Biochemist: The target is a DUF4168 domain-containing protein from an unclassified Aquisalimonas, possibly just one domain of it. The site is largely helical, mixing hydrophobic side chains with several arginines.

The target sequence is: MGTNAAEPAEDVFGDDVTLEAFSQAYAGVERVRQQYAPAIEQAESRQQRRQLMHQAHRDMREVIEAEGLTLGGYSRASLAVKEDPELKRDVRDLVEANR

The starting design, an 83-residue minibinder, is: DILERLIIAMEDTAVAIIRAAARGGAGAREVRRLKRRLRRLFRRHRREVARRRAATSSGDEQDALQEALDIARLIYNFVRDDY

Predicted complex (target, then binder):
Amino acid sequence: MGTNAAEPAEDVFGDDVTLEAFSQAYAGVERVRQQYAPAIEQAESRQQRRQLMHQAHRDMREVIEAEGLTLGGYSRASLAVKEDPELKRDVRDLVEANR
Amino acid sequence: DILERLIIAMEDTAVAIIRAAARGGAGAREVRRLKRRLRRLFRRHRREVARRRAATSSGDEQDALQEALDIARLIYNFVRDDY
Repeated sequence: MGTNAAEPAEDVFGDDVTLEAFSQAYAGVERVRQQYAPAIEQAESRQQRRQLMHQAHRDMREVIEAEGLTLGGYSRASLAVKEDPELKRDVRDLVEANR
Repeated sequence: DILERLIIAMEDTAVAIIRAAARGGAGAREVRRLKRRLRRLFRRHRREVARRRAATSSGDEQDALQEALDIARLIYNFVRDDY
């Protein structure tokens, strides 16, 4: 199996992974990126930049898990949304509606 | 180990994207080049994980390989669409 094709949305989204939970996790991951990217850009050493990147990944994981998702579930949902323009719009709409 | 080297290369590439993007229009061509490199590294990592998953019957190794894939996707998604 292991190809690059995304799973169909009906196979990814269901009782365990809802579009609403994914959309909240997606917004939280965006906030983590916004928080860490300037610090990574301004850091003067390669070691500090890598440490900031590792910490950003930990915070992203915490945000995802706070919405009840596993990292794997989030990753599969992210790929499915990337491959489906209608889902991508739905996620954007949910993020905006839940502000 | 090739999976470890690929993760390090992906992290370095993601940092480079962030730094190039900070230069705005002056860095835009380099951002596009680095995104193509990151995508290639991600595909190589995914392919190697798939090869190892097919070669093992160990449940513990299957779980570790899935975790490695999930981490690689977080690196990729960190810079995917916003730079």

How do they meet?

Structural biologist: Every structure and change in binding here is computed, not measured. On the binder's first helix, E11 and D12 form salt bridges with the target's R50 and R46, while V15 and I18 rest against the target's I40. On its third helix, E67 pairs with the target's R61, and F78 nestles among the target's R33, I40, M53, A56 and M60. A short loop forms the tail. Each mutant is compared with the template, the best design so far.

Biochemist: Which way does binding move with E11D+I75M?

Structural biologist: Downward: predicted binding deteriorates. Binder E11 reached the target's R50 and H54, and binder I75 lay against target H57. Aspartate keeps the charge with less reach, but the mutant has no reliable pose, so the cause is unclear.

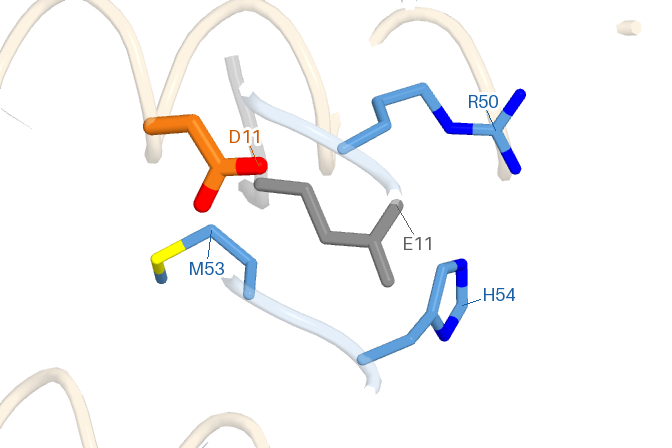
E11D beside the target's R50, M53 and H54, with the old side chain gray, the new one orange and target residues blue. These views use one predicted model apiece and draw its polar contacts as dashes; some don't hold up in repeat predictions, and the text doesn't count them.

Biochemist: Does E11N+F78E+R80L make a weaker binder?

Structural biologist: Yes, it is predicted to be weaker, and cannot be placed with confidence. The edits remove the charge facing target R50 and the arginine against target K82. Swapping binder F78's ring for a carboxylate in a largely hydrophobic pocket also seems costly.

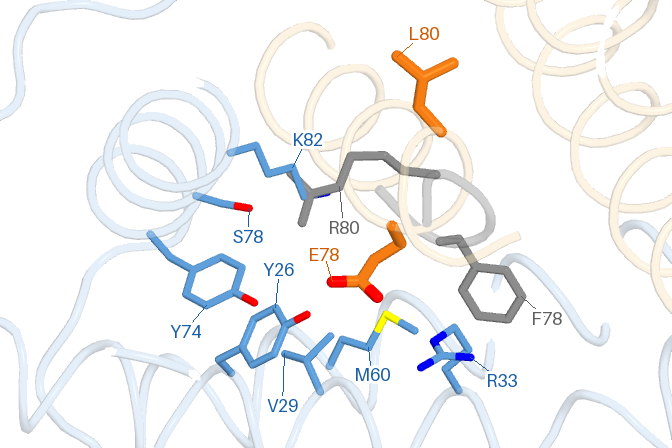
F78E and R80L with the target's Y26, R33, M60 and K82.

Biochemist: What is expected of R73I+D81I+Y83F?

Structural biologist: Binding is likely much improved, and this becomes the template. Binder I73 keeps the arginine's contact with target S75 and adds L71. Binder Y83 only grazed the target's R33 and A37, whereas F83 settles among the target's F22, Y26, V81 and K88. Binder I81, like the aspartate, has no lasting contact, while binder D70 gains a salt bridge to target R61. Covering more hydrophobic surface plausibly helps, though no single edit can take the credit.

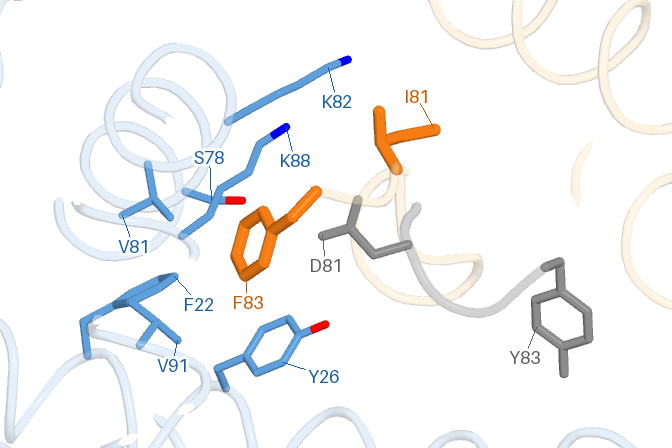
Y83F and D81I near the target's F22, Y26, V81 and K88, with the old binder overlaid on the new pose.

Biochemist: Tighter or looser after D12Q+F78Y?

Structural biologist: Far looser, by prediction, with no dependable pose. Glutamine cannot keep binder D12's salt bridge to target R46. Binder F78 is enclosed by target residues including V32, Y36, I40 and M60, which may leave little room for a hydroxyl.

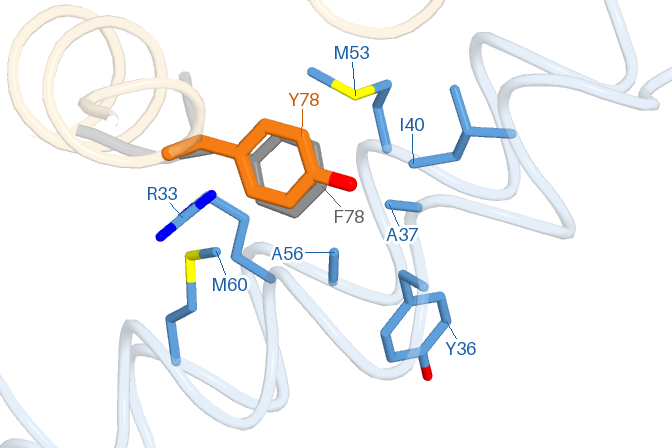
F78Y amid the target's R33, Y36, I40, M53 and M60.

Biochemist: Could E11L+E67I+I73V boost affinity?

Structural biologist: No, it likely reduces it sharply. Binder L11 touches target M53, but the salt bridges from binder positions 11 and 67 to target R50 and R61 are gone. The smaller binder V73 trades target L71 for L79. The new hydrophobic contacts apparently cannot cover those losses.

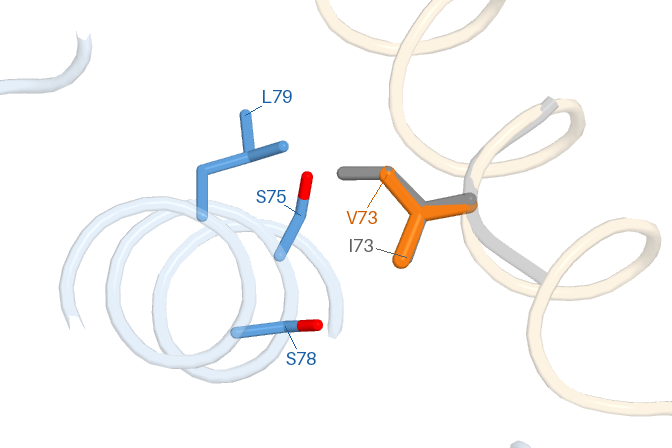
I73V by the target's S75, S78 and L79, with the old binder overlaid on the new pose.

Biochemist: And the direction for R19E+R80W?

Structural biologist: Steeply downward in the predictions. Binder E19 turns a repulsion with target R49 into a salt bridge, but gives up the arginine's hydrogen bond to the target's E41 backbone. Binder W80 merely brushes target K82, and binder D70 and I73 lose target R61 and L71. An attractive new charge pair guarantees little.

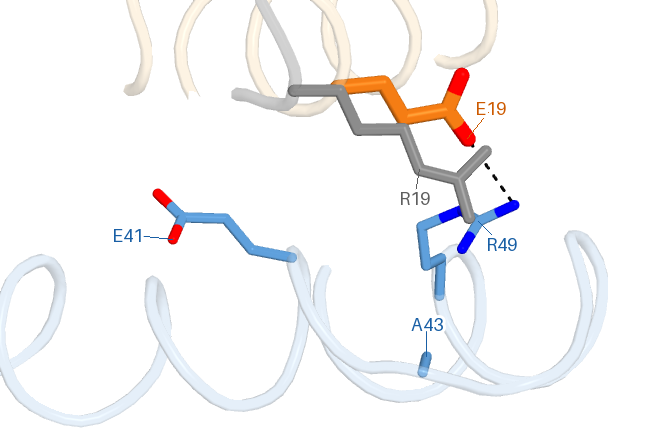
R19E with the target's E41, A43 and R49.

Biochemist: Is E11K+I18N+E67I a weaker binder?

Structural biologist: Yes, much weaker as modelled, and no trustworthy pose emerges. In the template's geometry, binder K11 would face the like-charged target R50, polar N18 would meet target A37 and I40, and I67 could not pair with target R61. Any of these could hurt.

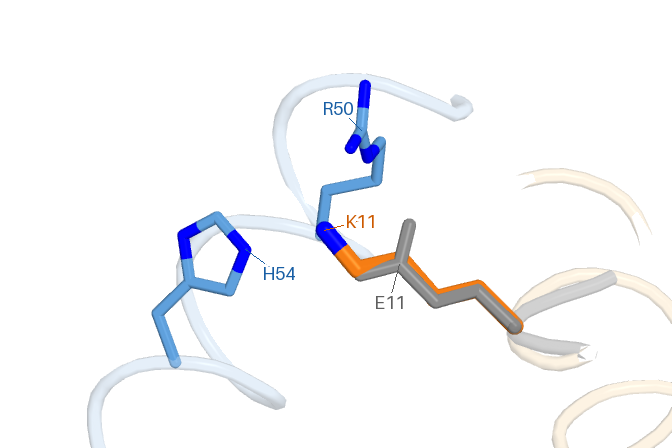
E11K near the target's R50 and H54, with the mutant overlaid on the earlier design's pose.

Biochemist: How should A14E+I75V+I81M compare with the template?

Structural biologist: Likely badly impaired. The edited positions hardly explain it: binder E14 only skims target M53 and H57, V75 still meets target H57, and M81 remains unengaged. Elsewhere, binder D70, I73 and N77 lose the target's R61, L71 and Y74, suggesting a less well seated third helix.

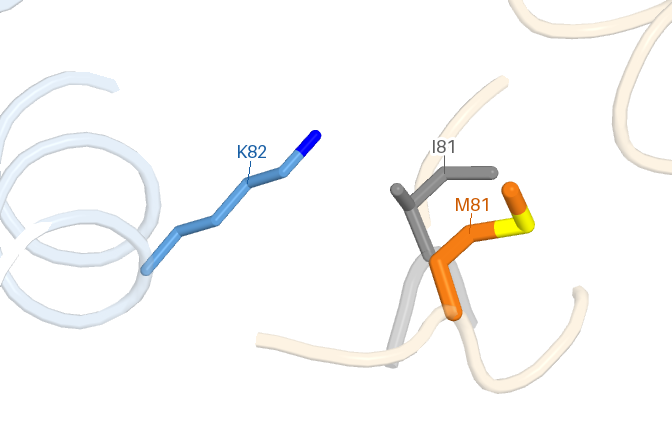
I81M and the target's K82.

Biochemist: Does I18L+L74F tighten or loosen binding?

Structural biologist: It is expected to loosen it greatly. Binder L18 keeps target I40 and E41 but loses A37. At binder position 74, the ring gains target M53 and A56 and abandons L71. Both positions stay hydrophobic, so shape may be the issue.

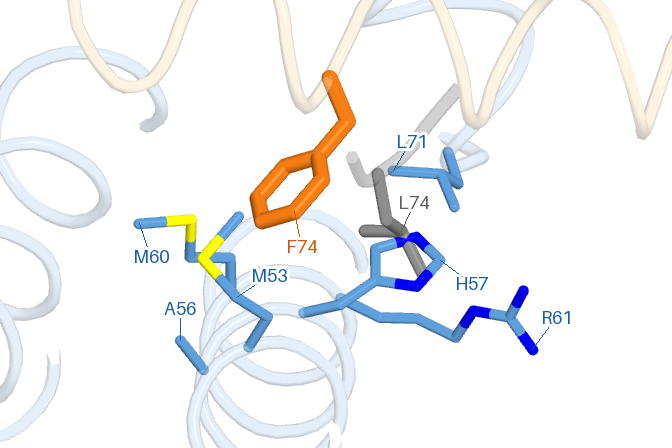
L74F among the target's M53, A56, H57, M60 and L71.

Biochemist: Might E11F+A14L+E67L strengthen binding?

Structural biologist: No, a large drop is predicted. Binder F11 lies against target R49, R50 and M53, and binder L14 also reaches that methionine. But the salt bridge to target R50 disappears, as do those from binder E67 and D70 to target R61. These arginines seem to prefer acidic partners.

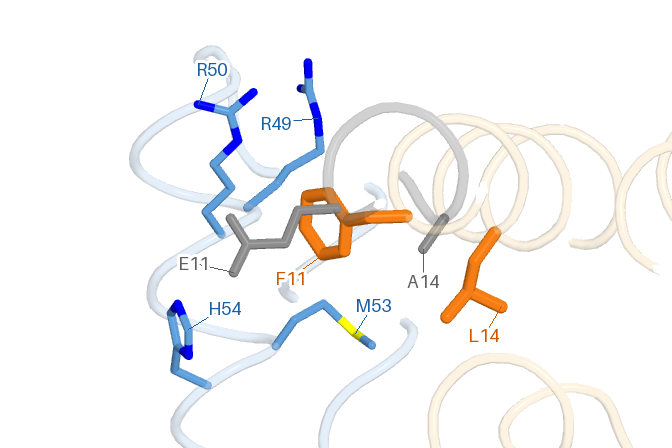
E11F and A14L beside the target's R49, R50, M53 and H54.

Biochemist: Where does A22G+D70A+I81L take binding?

Structural biologist: Far downward, as computed. Binder G22 almost loses target E41, and glycine tends to destabilize helices. Binder A70 still touches target L71 but cannot pair with R61. Binder L81 makes only glancing contacts, around target Y26 and V29, probably too little to compensate.

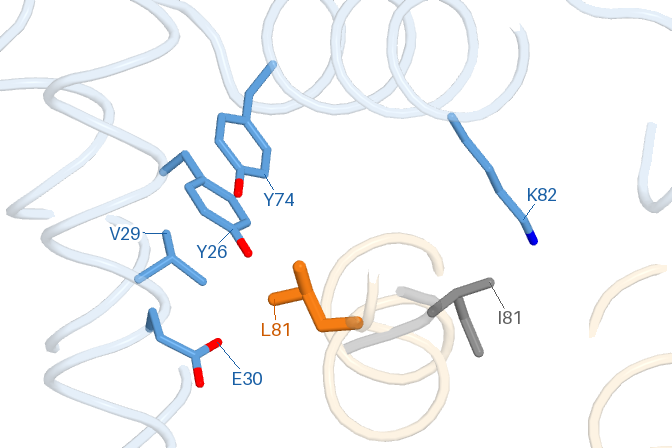
I81L near the target's Y26, V29, Y74 and K82.

Biochemist: Would R80F+I81P weaken the binder?

Structural biologist: Yes, in the predictions. Binder P81 gains contact with target R33 and a backbone hydrogen bond to target Y26, while binder F80 scarcely reaches target K82. Binder D70 and I73 lose target R61 and L71, which may outweigh those gains.

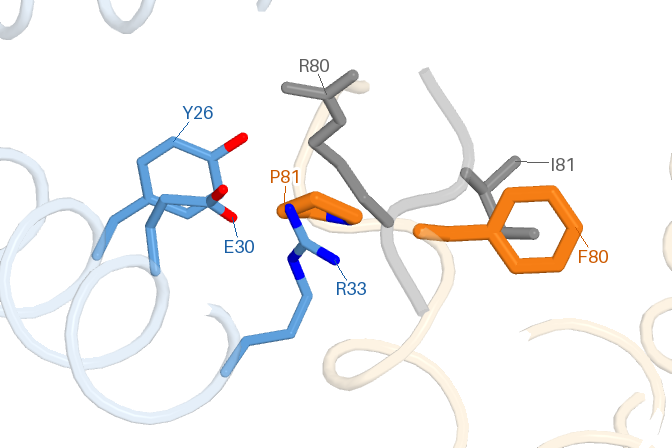
I81P and R80F by the target's Y26, E30 and R33, with the old binder overlaid on the new pose.

Biochemist: What is the outlook for V15G+I73R+F83Y?

Structural biologist: Binding is likely severely impaired, and the pose shifts. Binder R73 loses target L71, and Y83 leaves the target's F22 and Y26 for R33. That fits the value of hydrophobic residues at these positions, but V15G also strips away a side chain resting on target R49, so the blame cannot be divided.

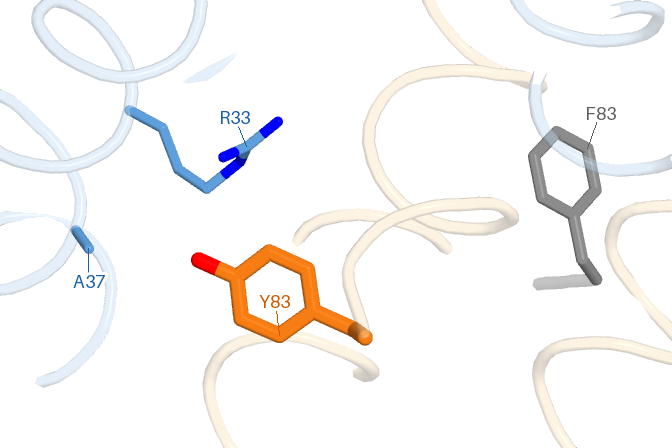
F83Y near the target's R33 and A37, with the old binder overlaid on the new pose.

Biochemist: Tighter or looser with R80A+F83M?

Structural biologist: Looser, the modelling says. Binder A80 gains a backbone hydrogen bond to target K82. Binder M83 keeps target F22, Y26 and V81 but loses K88; a flexible chain may fill this patch less well than a flat ring.

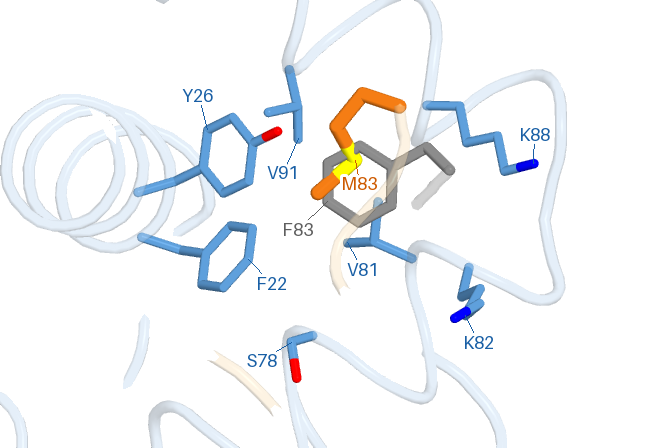
F83M among the target's F22, Y26, V81 and K88.

Biochemist: Could E4Q+I73Q+R80K raise affinity?

Structural biologist: No, it likely lowers it a great deal. Binder position 4 has no stable contact either way, and K80 only brushes target K82. Binder Q73 keeps target S75 but loses L71, again suggesting that this spot favors a hydrophobic partner.

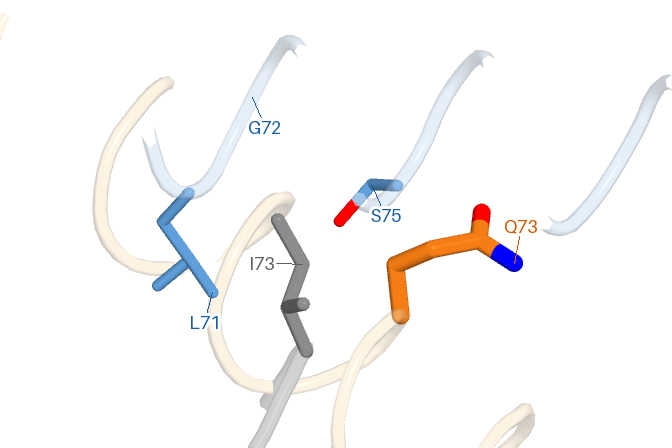
I73Q with the target's L71, G72 and S75.

Biochemist: Does binding move up or down with R46I+I73L?

Structural biologist: No real change is predicted, so the template stays. Binder L73 holds target L71 and exchanges S75 for V91. On the binder's second helix, position 46 goes from grazing target N4 to contacting target D90 and L94, while binder F83 loses target K88. Leucine appears tolerable at 73, at least in this pairing.

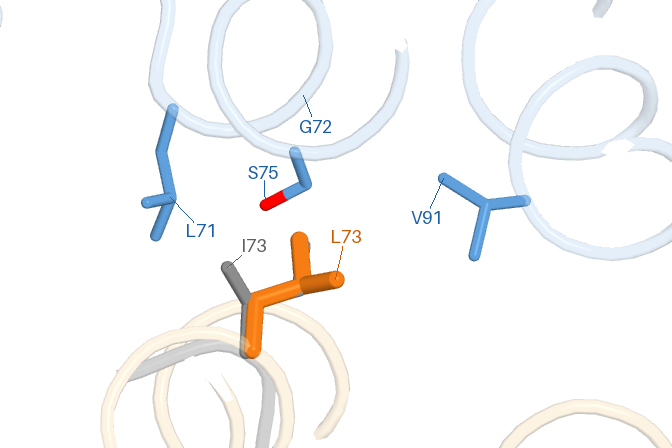
I73L by the target's L71, S75 and V91, with the old binder overlaid on the new pose.

Biochemist: Is the binder any weaker with R80F+D82L?

Structural biologist: Not weaker; predicted to be stronger, in fact, and it becomes the template. Binder D82 hardly met target K82, whereas L82 tucks against the target's F22, Y26, V81 and K82, with a backbone hydrogen bond to Y26. Binder F80, unlike the arginine, engages target S78 and K82, and its backbone bonds to target R33. Binder F83 trades target V81 for R92. The tail seems to cover the hydrophobic patch more fully. Since R80F also appeared in two-edit company that fared worse, with I81P, context evidently matters.

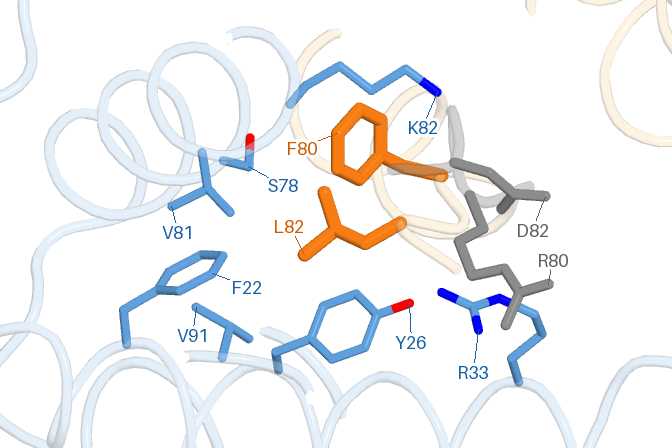
D82L and R80F with the target's F22, Y26, R33, S78, V81 and K82.

Biochemist: What do you expect from I8E+V15T?

Structural biologist: Binding is likely comparable, and the edits are not kept. Binder position 8 only skims target R46 either way, and binder T15, shaped much like valine, still rests on target R49. Both spots seem to tolerate some polarity.

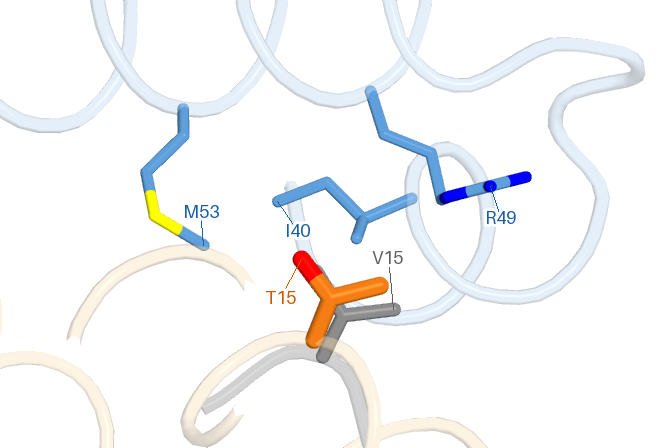
V15T beside the target's I40, R49 and M53.

Biochemist: Which design comes out best overall?

Structural biologist: The one carrying R73I+R80F+D81I+D82L+Y83F. It is predicted to bind far better than the start, with a confidently modelled interface.

Its sequence is: DILERLIIAMEDTAVAIIRAAARGGAGAREVRRLKRRLRRLFRRHRREVARRRAATSSGDEQDALQEALDIAILIYNFVFILF

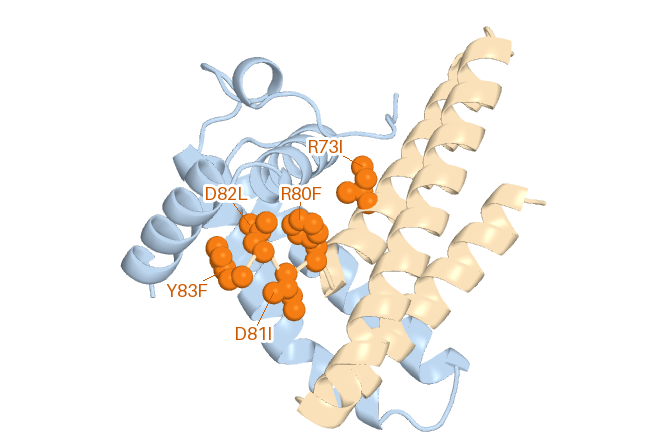
The final complex, with the target pale blue, the binder pale orange and side chains that differ from the start as orange spheres.

Biochemist: So what does this target want from a binder?

Structural biologist: The predictions favor a hydrophobic core and tail, flanked by acids, though every mutant combines edits, so each preference is an inference. The binder's F78 fills the pocket around target I40, M53 and M60, supported by binder I18, L74 and I75. Binder position 73 suits isoleucine or leucine against target L71. In the tail, F80, L82 and F83 together cover the surface around the target's F22, Y26 and K82. Binder E11, D12 and D70 supply acids for the target's R50, R46 and R61.

The predictions discourage trading those acids for neutral or positive side chains, putting polar groups at binder positions 73 or 78, bulking up binder L74, or placing glycine along the binder's first helix. They also warn against judging an edit by its new contacts alone: local gains often come with losses at the target's R61 and L71.